User: Which surface of the target does this nanobody cover? The target is a metal transporter from Bacillaceae, possibly just one domain of it.

Target: MATVKFQLEPLTCPSCVHKIEKALNKMDGVEEAKVLFNSSKVKATFHEETVSAEKLQETIEKLGYPVID

Starting nanobody: QVQLQESGGGLVQAGGSLRLSCAASGHAQYIWITGWFRQAPGKEREFVGAIDLEDGSTSYADSVKDRFTISRDNAKNTVYLEMNNLKPEDTAVYYCAATKYWVEEVYDAKFYKYWGQGTQVTVSS

The two are predicted to dock like this:
Amino acid sequence: MATVKFQLEPLTCPSCVHKIEKALNKMDGVEEAKVLFNSSKVKATFHEETVSAEKLQETIEKLGYPVID
Amino acid sequence: QVQLQESGGGLVQAGGSLRLSCAASGHAQYIWITGWFRQAPGKEREFVGAIDLEDGSTSYADSVKDRFTISRDNAKNTVYLEMNNLKPEDTAVYYCAATKYWVEEVYDAKFYKYWGQGTQVTVSS
């Protein structure tokens, strides 16, 4: 099991928190995903045999939230 | 993108000291973690240590704990590996590597996206 944090471009709306968390937490292999709104970070704990950090990042970006990398 | 370059390797006698440098260029402000790995001939690459560039915390493999120190100079985008009390078993090519996101499992090479070309450290008996 692995834990990562992604830095996003600044989030401007609190409702973005729910959108990102809902999408990540329903992915197979994700144990927990949390958006840190004030710092615009996403923290995720996941089973790396089931899902990759790259897939998590891709999912965030497909929702319209660029990851700074 | 980020480019990493190691320097400072060389030949040193057992018990000696050496300091390696890892200079980052490009978009270096987005590096979260810089790690050091090493690979001896005929062996798999192994974790040496890492530094979290946000808070300065460090982690070390048990085999080098208390002998090696990782530090940084943010103004130069450079991370250092200070190696003391070197032993022949420390002989290896040393690589610095960097993550593009924070990761808790700093020992796991698969999370490191950027790698330097390596610098040889040779410790003679």
């Amino acid at each position: 099991m692995a834990t990562v944090k992604f830095q996003l471009e600044p989030l401007t709306c609190p409702s973005c928190v729910h959108k990102i968390e809902k999408a990540l937490n329903k992915m197979d292999g994700v144990e927990e995903a949390k958006v840190l709104f004030n710092s615009s970070k996403v923290k995720a704990t996941f089973h790396e045999e089931t899902v990759s950090a790259e897939k998590l990042q891709e999912t965030i970006e497909k929702l319209g939230y660029p990851v700074i990398d | 993108q980020v480019q990493l370059q190691e320097s400072g390797g060389g030949l040193v006698q057992a018990g000696g000291s050496l300091r390696l440098s890892c200079a980052a260029s490009g978009h270096a402000q987005y590096i979260w973690i810089t790690g050091w790995f090493r690979q001896a001939p005929g062996k798999e690459r192994e974790f040496v240590g890492a530094i979290d560039l946000e808070d300065g915390s460090t982690s070390y493999a048990d085999s080098v704990k208390d002998r090696f120190t990782i530090s940084r100079d943010n103004a130069k985008n450079t991370v250092y590996l200070e190696m003391n009390n070197l032993k022949p078993e420390d002989t290896a090519v040393y690589y610095c590597a960097a993550t593009k996101y924070w990761v808790e499992e700093v020992y796991d090479a698969k999370f490191y996206k950027y790698w330097g070309q390596g610098t040889q450290v040779t410790v003679s008996s």

Advisor: It covers the edge of the target's first strand, around Ala2 to Gln7, along with a nearby helix, Glu48 and the chain's end at Ile68 and Asp69. CDR3 supplies most of the contacts. All structures and binding outcomes here are computed, not measured. Numbering runs sequentially along each chain, with no antibody scheme.

User: The starting design is the current lead, and mutations are always in the nanobody. Its CDR3 Val103 rests against the target's Val4. What does V103S do?

Advisor: It is predicted to bind far worse, with no reliable pose. Small, polar serine probably cannot replace the hydrophobic contact between two valines.

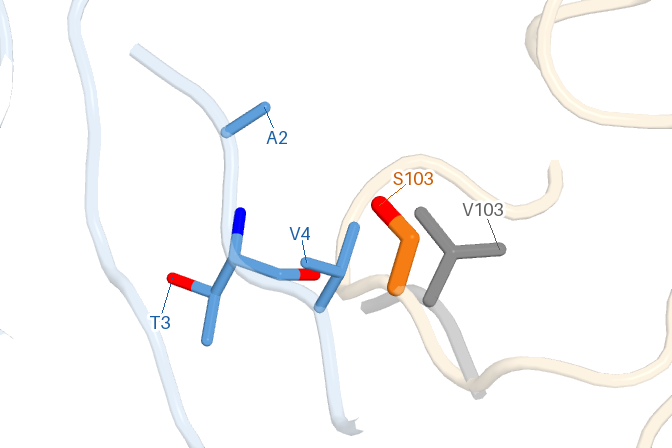
V103S overlaid on the earlier pose near target Ala2, Thr3 and Val4, with the old side chain gray, the new one orange and target residues blue. Here and below, any dashes link polar atoms that lie close in one sampled model; the description keeps to bonds found in a majority of the models.

User: CDR3's Trp102 lies along target Thr3, Val4 and Lys5, sharing a backbone hydrogen bond with Lys5. What about W102Y?

Advisor: Predicted binding is much worse, and the placement becomes uncertain. Tyrosine is still aromatic, but may cover too little of the strand.

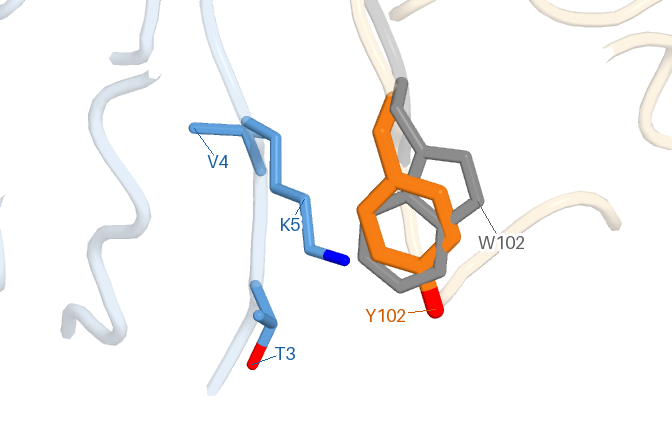
W102Y beside target Thr3, Val4 and Lys5.

User: Lys110 in CDR3 contacts target Glu48 and forms a salt bridge with it. How does K110W fare?

Advisor: The variant is predicted to bind far worse and has no dependable pose. Losing the positive charge may leave Glu48 facing the nanobody's Asp108 with nothing to offset their repulsion.

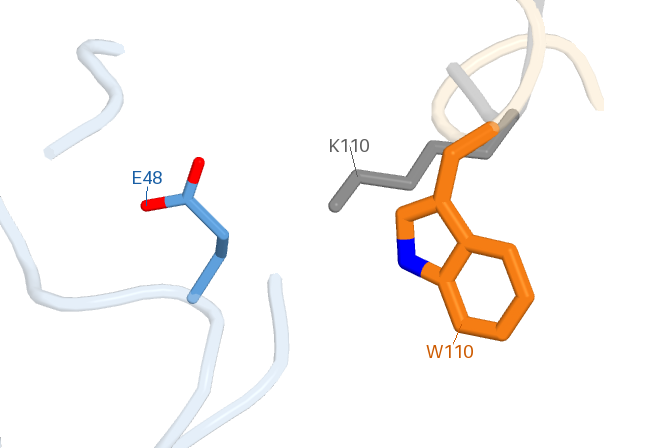
K110W beside target Glu48.

User: Back at Trp102, which spans target Thr3 to Lys5, what happens with W102L?

Advisor: Again the prediction is for much worse binding, without a clear pose. Neither a smaller ring nor an aliphatic side chain substitutes, suggesting that tryptophan's broad face matters.

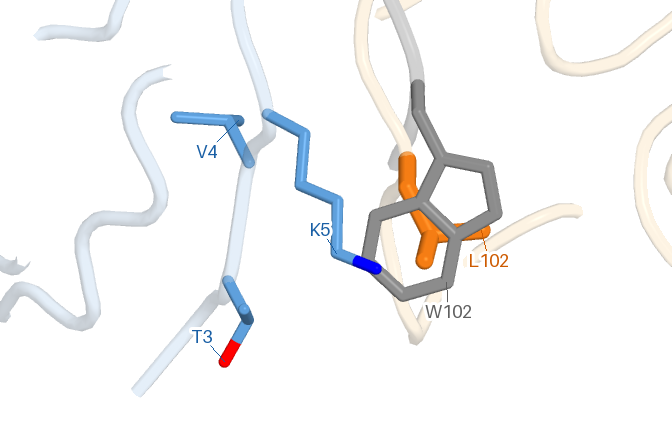
W102L beside target Thr3, Val4 and Lys5.

User: And V103R, replacing the valine that touches target Val4?

Advisor: It is expected to bind far worse, and no convincing complex emerges. Long, charged arginine likely suits this nonpolar spot poorly.

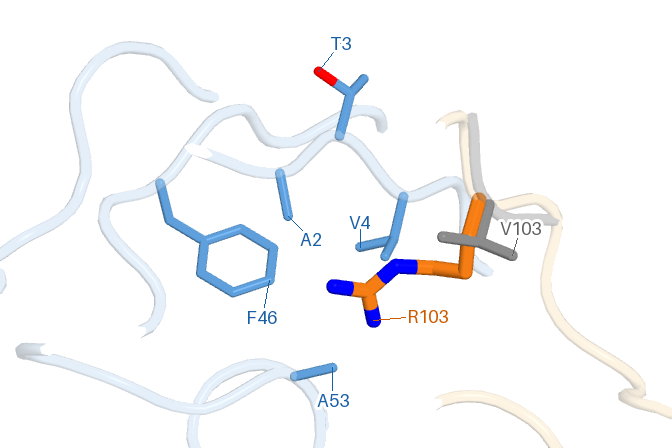
V103R overlaid on the earlier pose near target Ala2, Thr3, Val4, Phe46 and Ala53.

User: Tyr101 in CDR3 sits against target Val4, Phe6 and Ala53. What does Y101F give?

Advisor: In this background it is predicted to bind much worse, with its position unresolved. Only a hydroxyl is removed, and the tyrosine's contacts do not explain so large a drop.

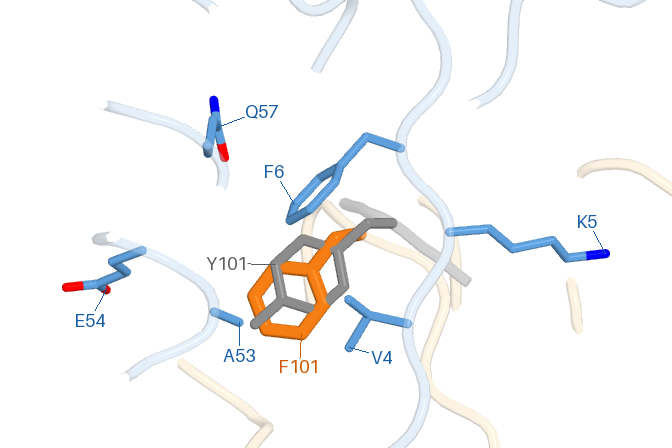
Y101F among target Val4, Lys5, Phe6, Ala53, Glu54 and Gln57.

User: What about Y101V, at that same patch of Val4, Phe6 and Ala53?

Advisor: Modelled binding is far worse here too, with no trustworthy pose. Valine is probably too short to span the patch as a ring does.

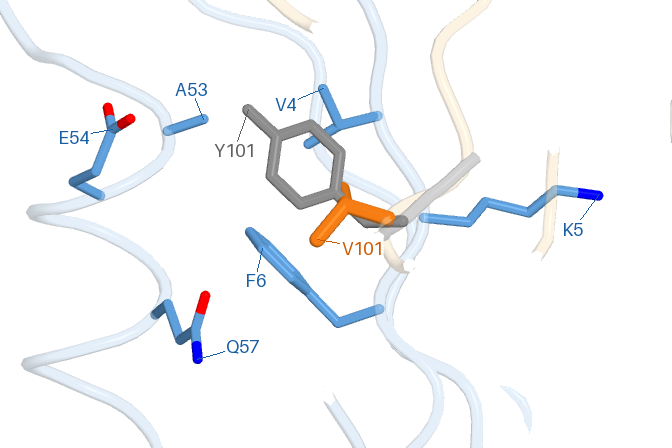
Y101V among target Val4, Lys5, Phe6, Ala53, Glu54 and Gln57.

User: CDR3's Glu105 touches target Ala2 and hydrogen bonds to the backbone of Thr3. How does E105M do?

Advisor: It is predicted to bind far worse and cannot be placed with confidence. Methionine has similar length but lacks the carboxylate, which plausibly secures this end of the strand.

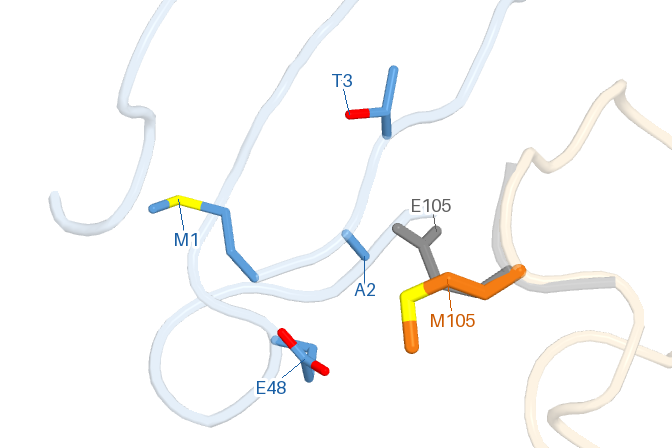
E105M near target Met1, Ala2, Thr3 and Glu48.

User: Phe111, also in CDR3, leans on target Ala2. What comes of F111V?

Advisor: Much worse predicted binding, and no settled pose. The ring may be needed to reach that small alanine or to support the loop.

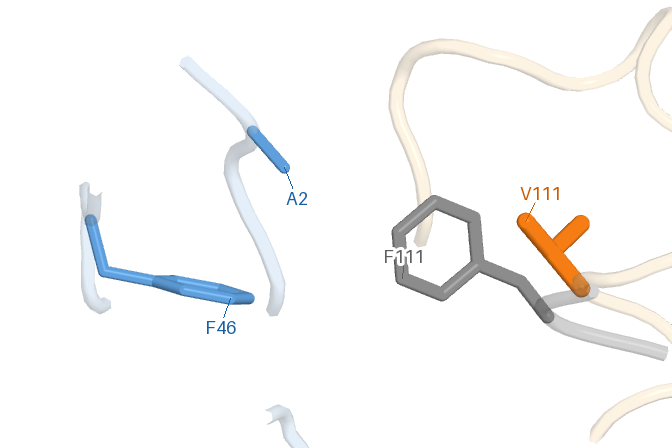
F111V near target Ala2 and Phe46.

User: In CDR1, Tyr30 lies against target Ile68 and Asp69. What does Y30F change?

Advisor: It is predicted to bind about the same. Phenylalanine keeps both contacts, so the hydroxyl appears to add little. After these rounds, the starting design remains the current lead.

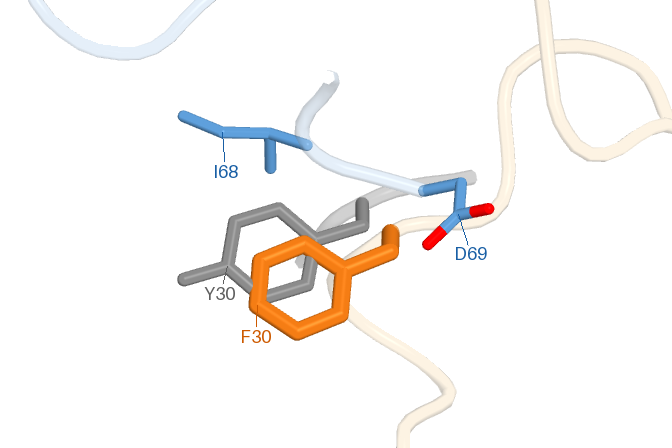
Y30F beside target Ile68 and Asp69.

User: And Y30H, for the same tyrosine on Ile68 and Asp69?

Advisor: This one is predicted to bind better and becomes the current lead. His30 retains only the Ile68 contact. Elsewhere, the nanobody's Glu104 now rests on target Thr3, while its Lys113 stops packing against target Glu54. A smaller, polar ring may suit the acidic chain end, though the contacts alone do not explain the gain.

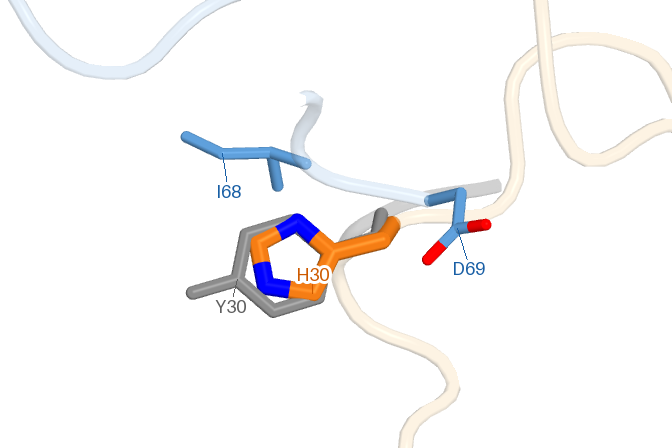
Y30H beside target Ile68 and Asp69.

User: With His30 in place, what does F111D do to the ring that touches target Ala2?

Advisor: The variant is expected to bind far worse, with no credible pose. Aspartate removes the nonpolar surface and may also bring a repelling charge near target Glu48.

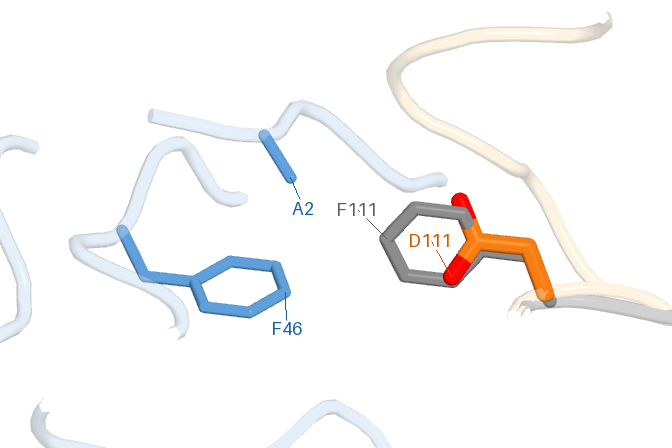
F111D overlaid on the earlier pose near target Ala2 and Phe46.

User: How about V103D, at the contact with target Val4?

Advisor: Predicted binding is much worse, and the pose is again uncertain. Serine, arginine and aspartate together suggest that this spot wants a compact hydrophobic side chain.

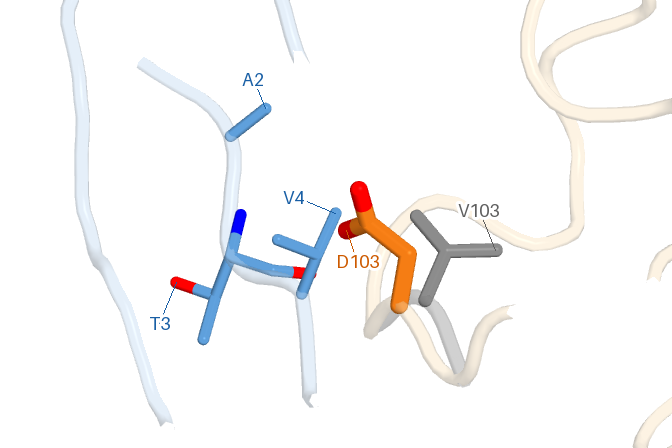
V103D overlaid on the earlier pose near target Ala2, Thr3 and Val4.

User: Tyr101 still contacts target Val4, Phe6 and Ala53. What does Y101F do in the current lead?

Advisor: Now it is predicted to bind far better, making Y30H+Y101F the current lead. Phe101 keeps all three contacts, and the nanobody's Trp32 gains one with target Lys5. Its Lys100 loses a salt bridge to target Asp69, and its Glu104 no longer packs against Thr3.

A nonpolar ring plausibly suits this hydrophobic patch, but that cannot be the whole reason, since the same mutation has the opposite outcome alongside Tyr30. The effect depends on position 30 in a way the contacts do not explain.

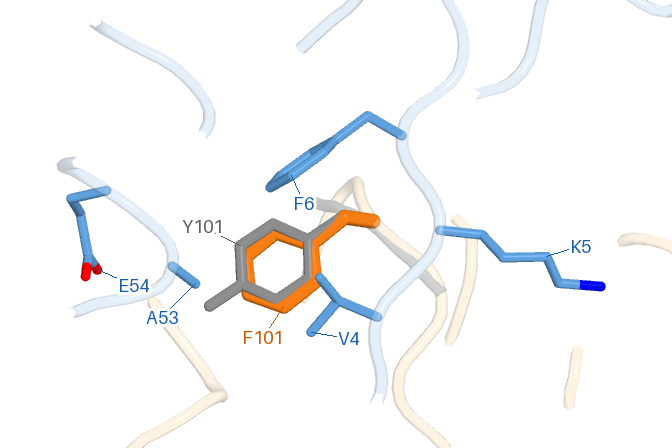
Y101F among target Val4, Lys5, Phe6, Ala53 and Glu54.

User: CDR3's Lys100 now touches target Asp69 and hydrogen bonds to its backbone. What about K100L?

Advisor: It is predicted to bind far worse. Leucine still touches Asp69 but offers no hydrogen bond, probably leaving that acidic residue against a purely greasy neighbor.

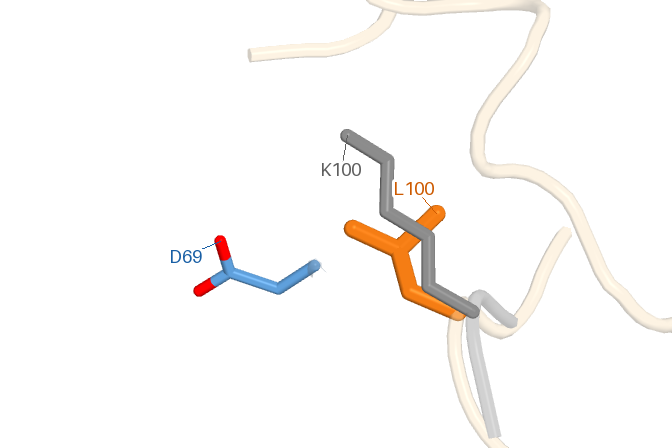
K100L beside target Asp69.

User: How does F111Y fare, given the phenylalanine's contact with target Ala2?

Advisor: Much worse binding is predicted. Tyrosine forms a hydrogen bond with target Glu48 but loses the Ala2 contact. The hydroxyl may pull the ring out of place, so a new hydrogen bond need not be a gain.

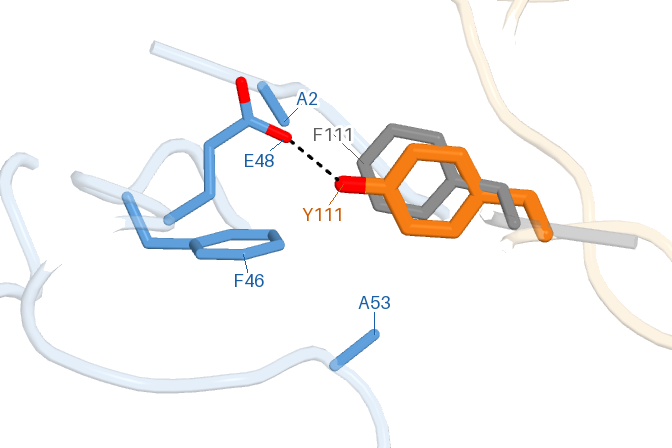
F111Y near target Ala2, Phe46, Glu48 and Ala53.

User: Lys113 in CDR3 starts out paired with target Glu54, but has no steady contact in the current lead. What does K113N do?

Advisor: It is expected to bind far worse, with no reliable pose. Direct contacts do not account for this. The lysine might help through longer-range attraction to acidic target residues, or by shaping the loop.

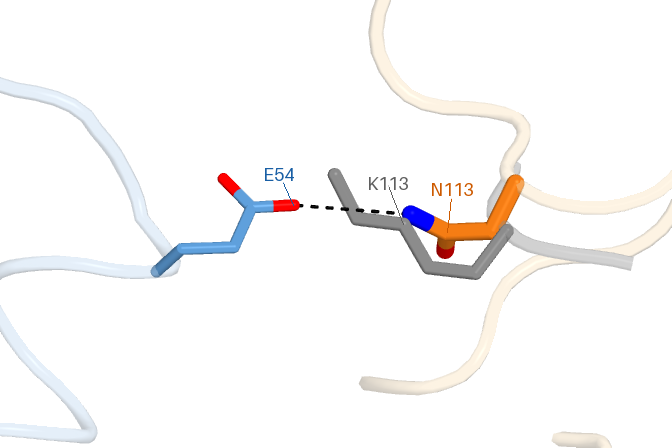
K113N near target Glu54.

User: And K100T, replacing the lysine that touches target Asp69 and bonds to its backbone?

Advisor: It is predicted to bind better and joins the current lead. Threonine both touches Asp69 and hydrogen bonds to it. Set beside leucine, this suggests that the position needs a hydrogen bond donor, with a positive charge optional.

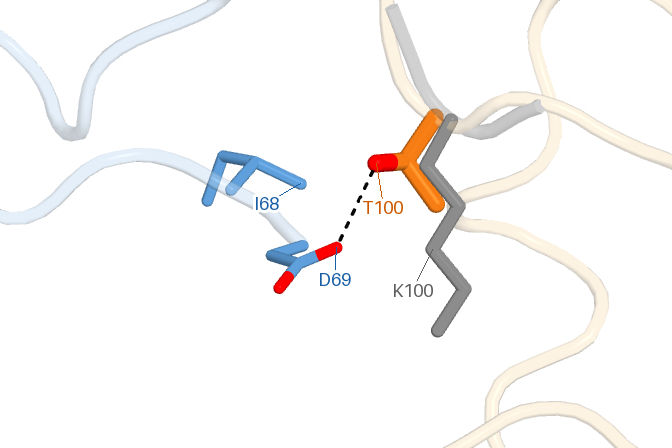
K100T beside target Ile68 and Asp69.

User: Glu105 contacts target Ala2 and the Thr3 backbone. What happens with E105D?

Advisor: Predicted binding is essentially unchanged, so the current lead stays. The shorter aspartate gives up those contacts and only grazes target Met1. Given the methionine result, acidity or polarity may matter more here than the particular hydrogen bond.

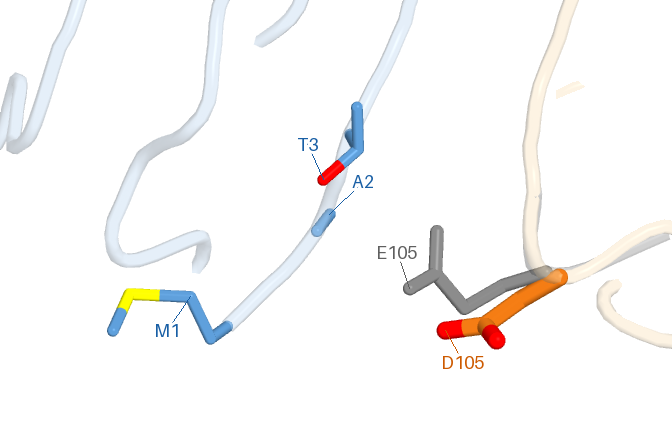
E105D near target Met1, Ala2 and Thr3.

User: Which design is best overall, and what does this target want from a binder?

Advisor: The best is Y30H+K100T+Y101F, predicted to bind far better than the start and with a confidently modelled interface.

Final nanobody: QVQLQESGGGLVQAGGSLRLSCAASGHAQHIWITGWFRQAPGKEREFVGAIDLEDGSTSYADSVKDRFTISRDNAKNTVYLEMNNLKPEDTAVYYCAATTFWVEEVYDAKFYKYWGQGTQVTVSS

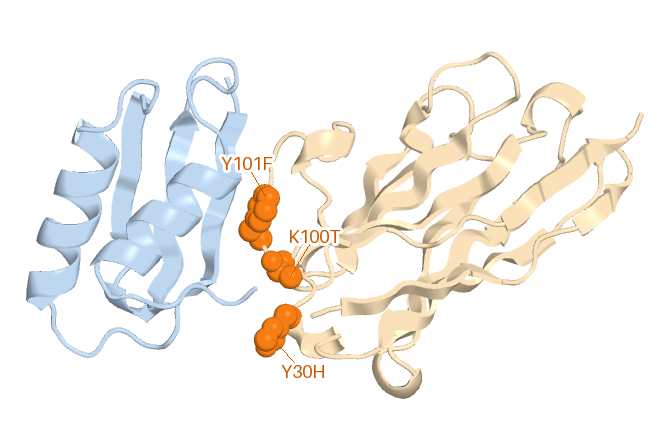
The whole final complex, with the target pale blue, the nanobody pale orange and side chains that differ from the start as orange spheres.

The predictions favor a CDR3 that runs along the target's first strand, with the nanobody's Trp102 and Glu104 making backbone hydrogen bonds to Lys5 and Thr3. Nonpolar side chains appear to carry this core: broad Trp102 over the strand, compact Val103 on Val4, Phe101 on Val4 and Phe6, and Phe111 on Ala2 and Ala53. Phe101 is favored with His30, but not with Tyr30.

Around that core, they favor polar partners for the target's acidic residues. In the final model, the nanobody's His30 and Thr100 hydrogen bond to Asp69, Lys113 forms a salt bridge with it, and Lys110 pairs with Glu48. Nanobody position 105 accepts either acidic side chain.

They disfavor smaller side chains at 102, valine at 101, polar or charged ones at 103, and shrinking or adding polarity to the ring at 111. They also argue against the hydrophobic replacements tried at 100, 105 and 110, and against trading Lys113 for asparagine, even when that lysine seems to touch nothing.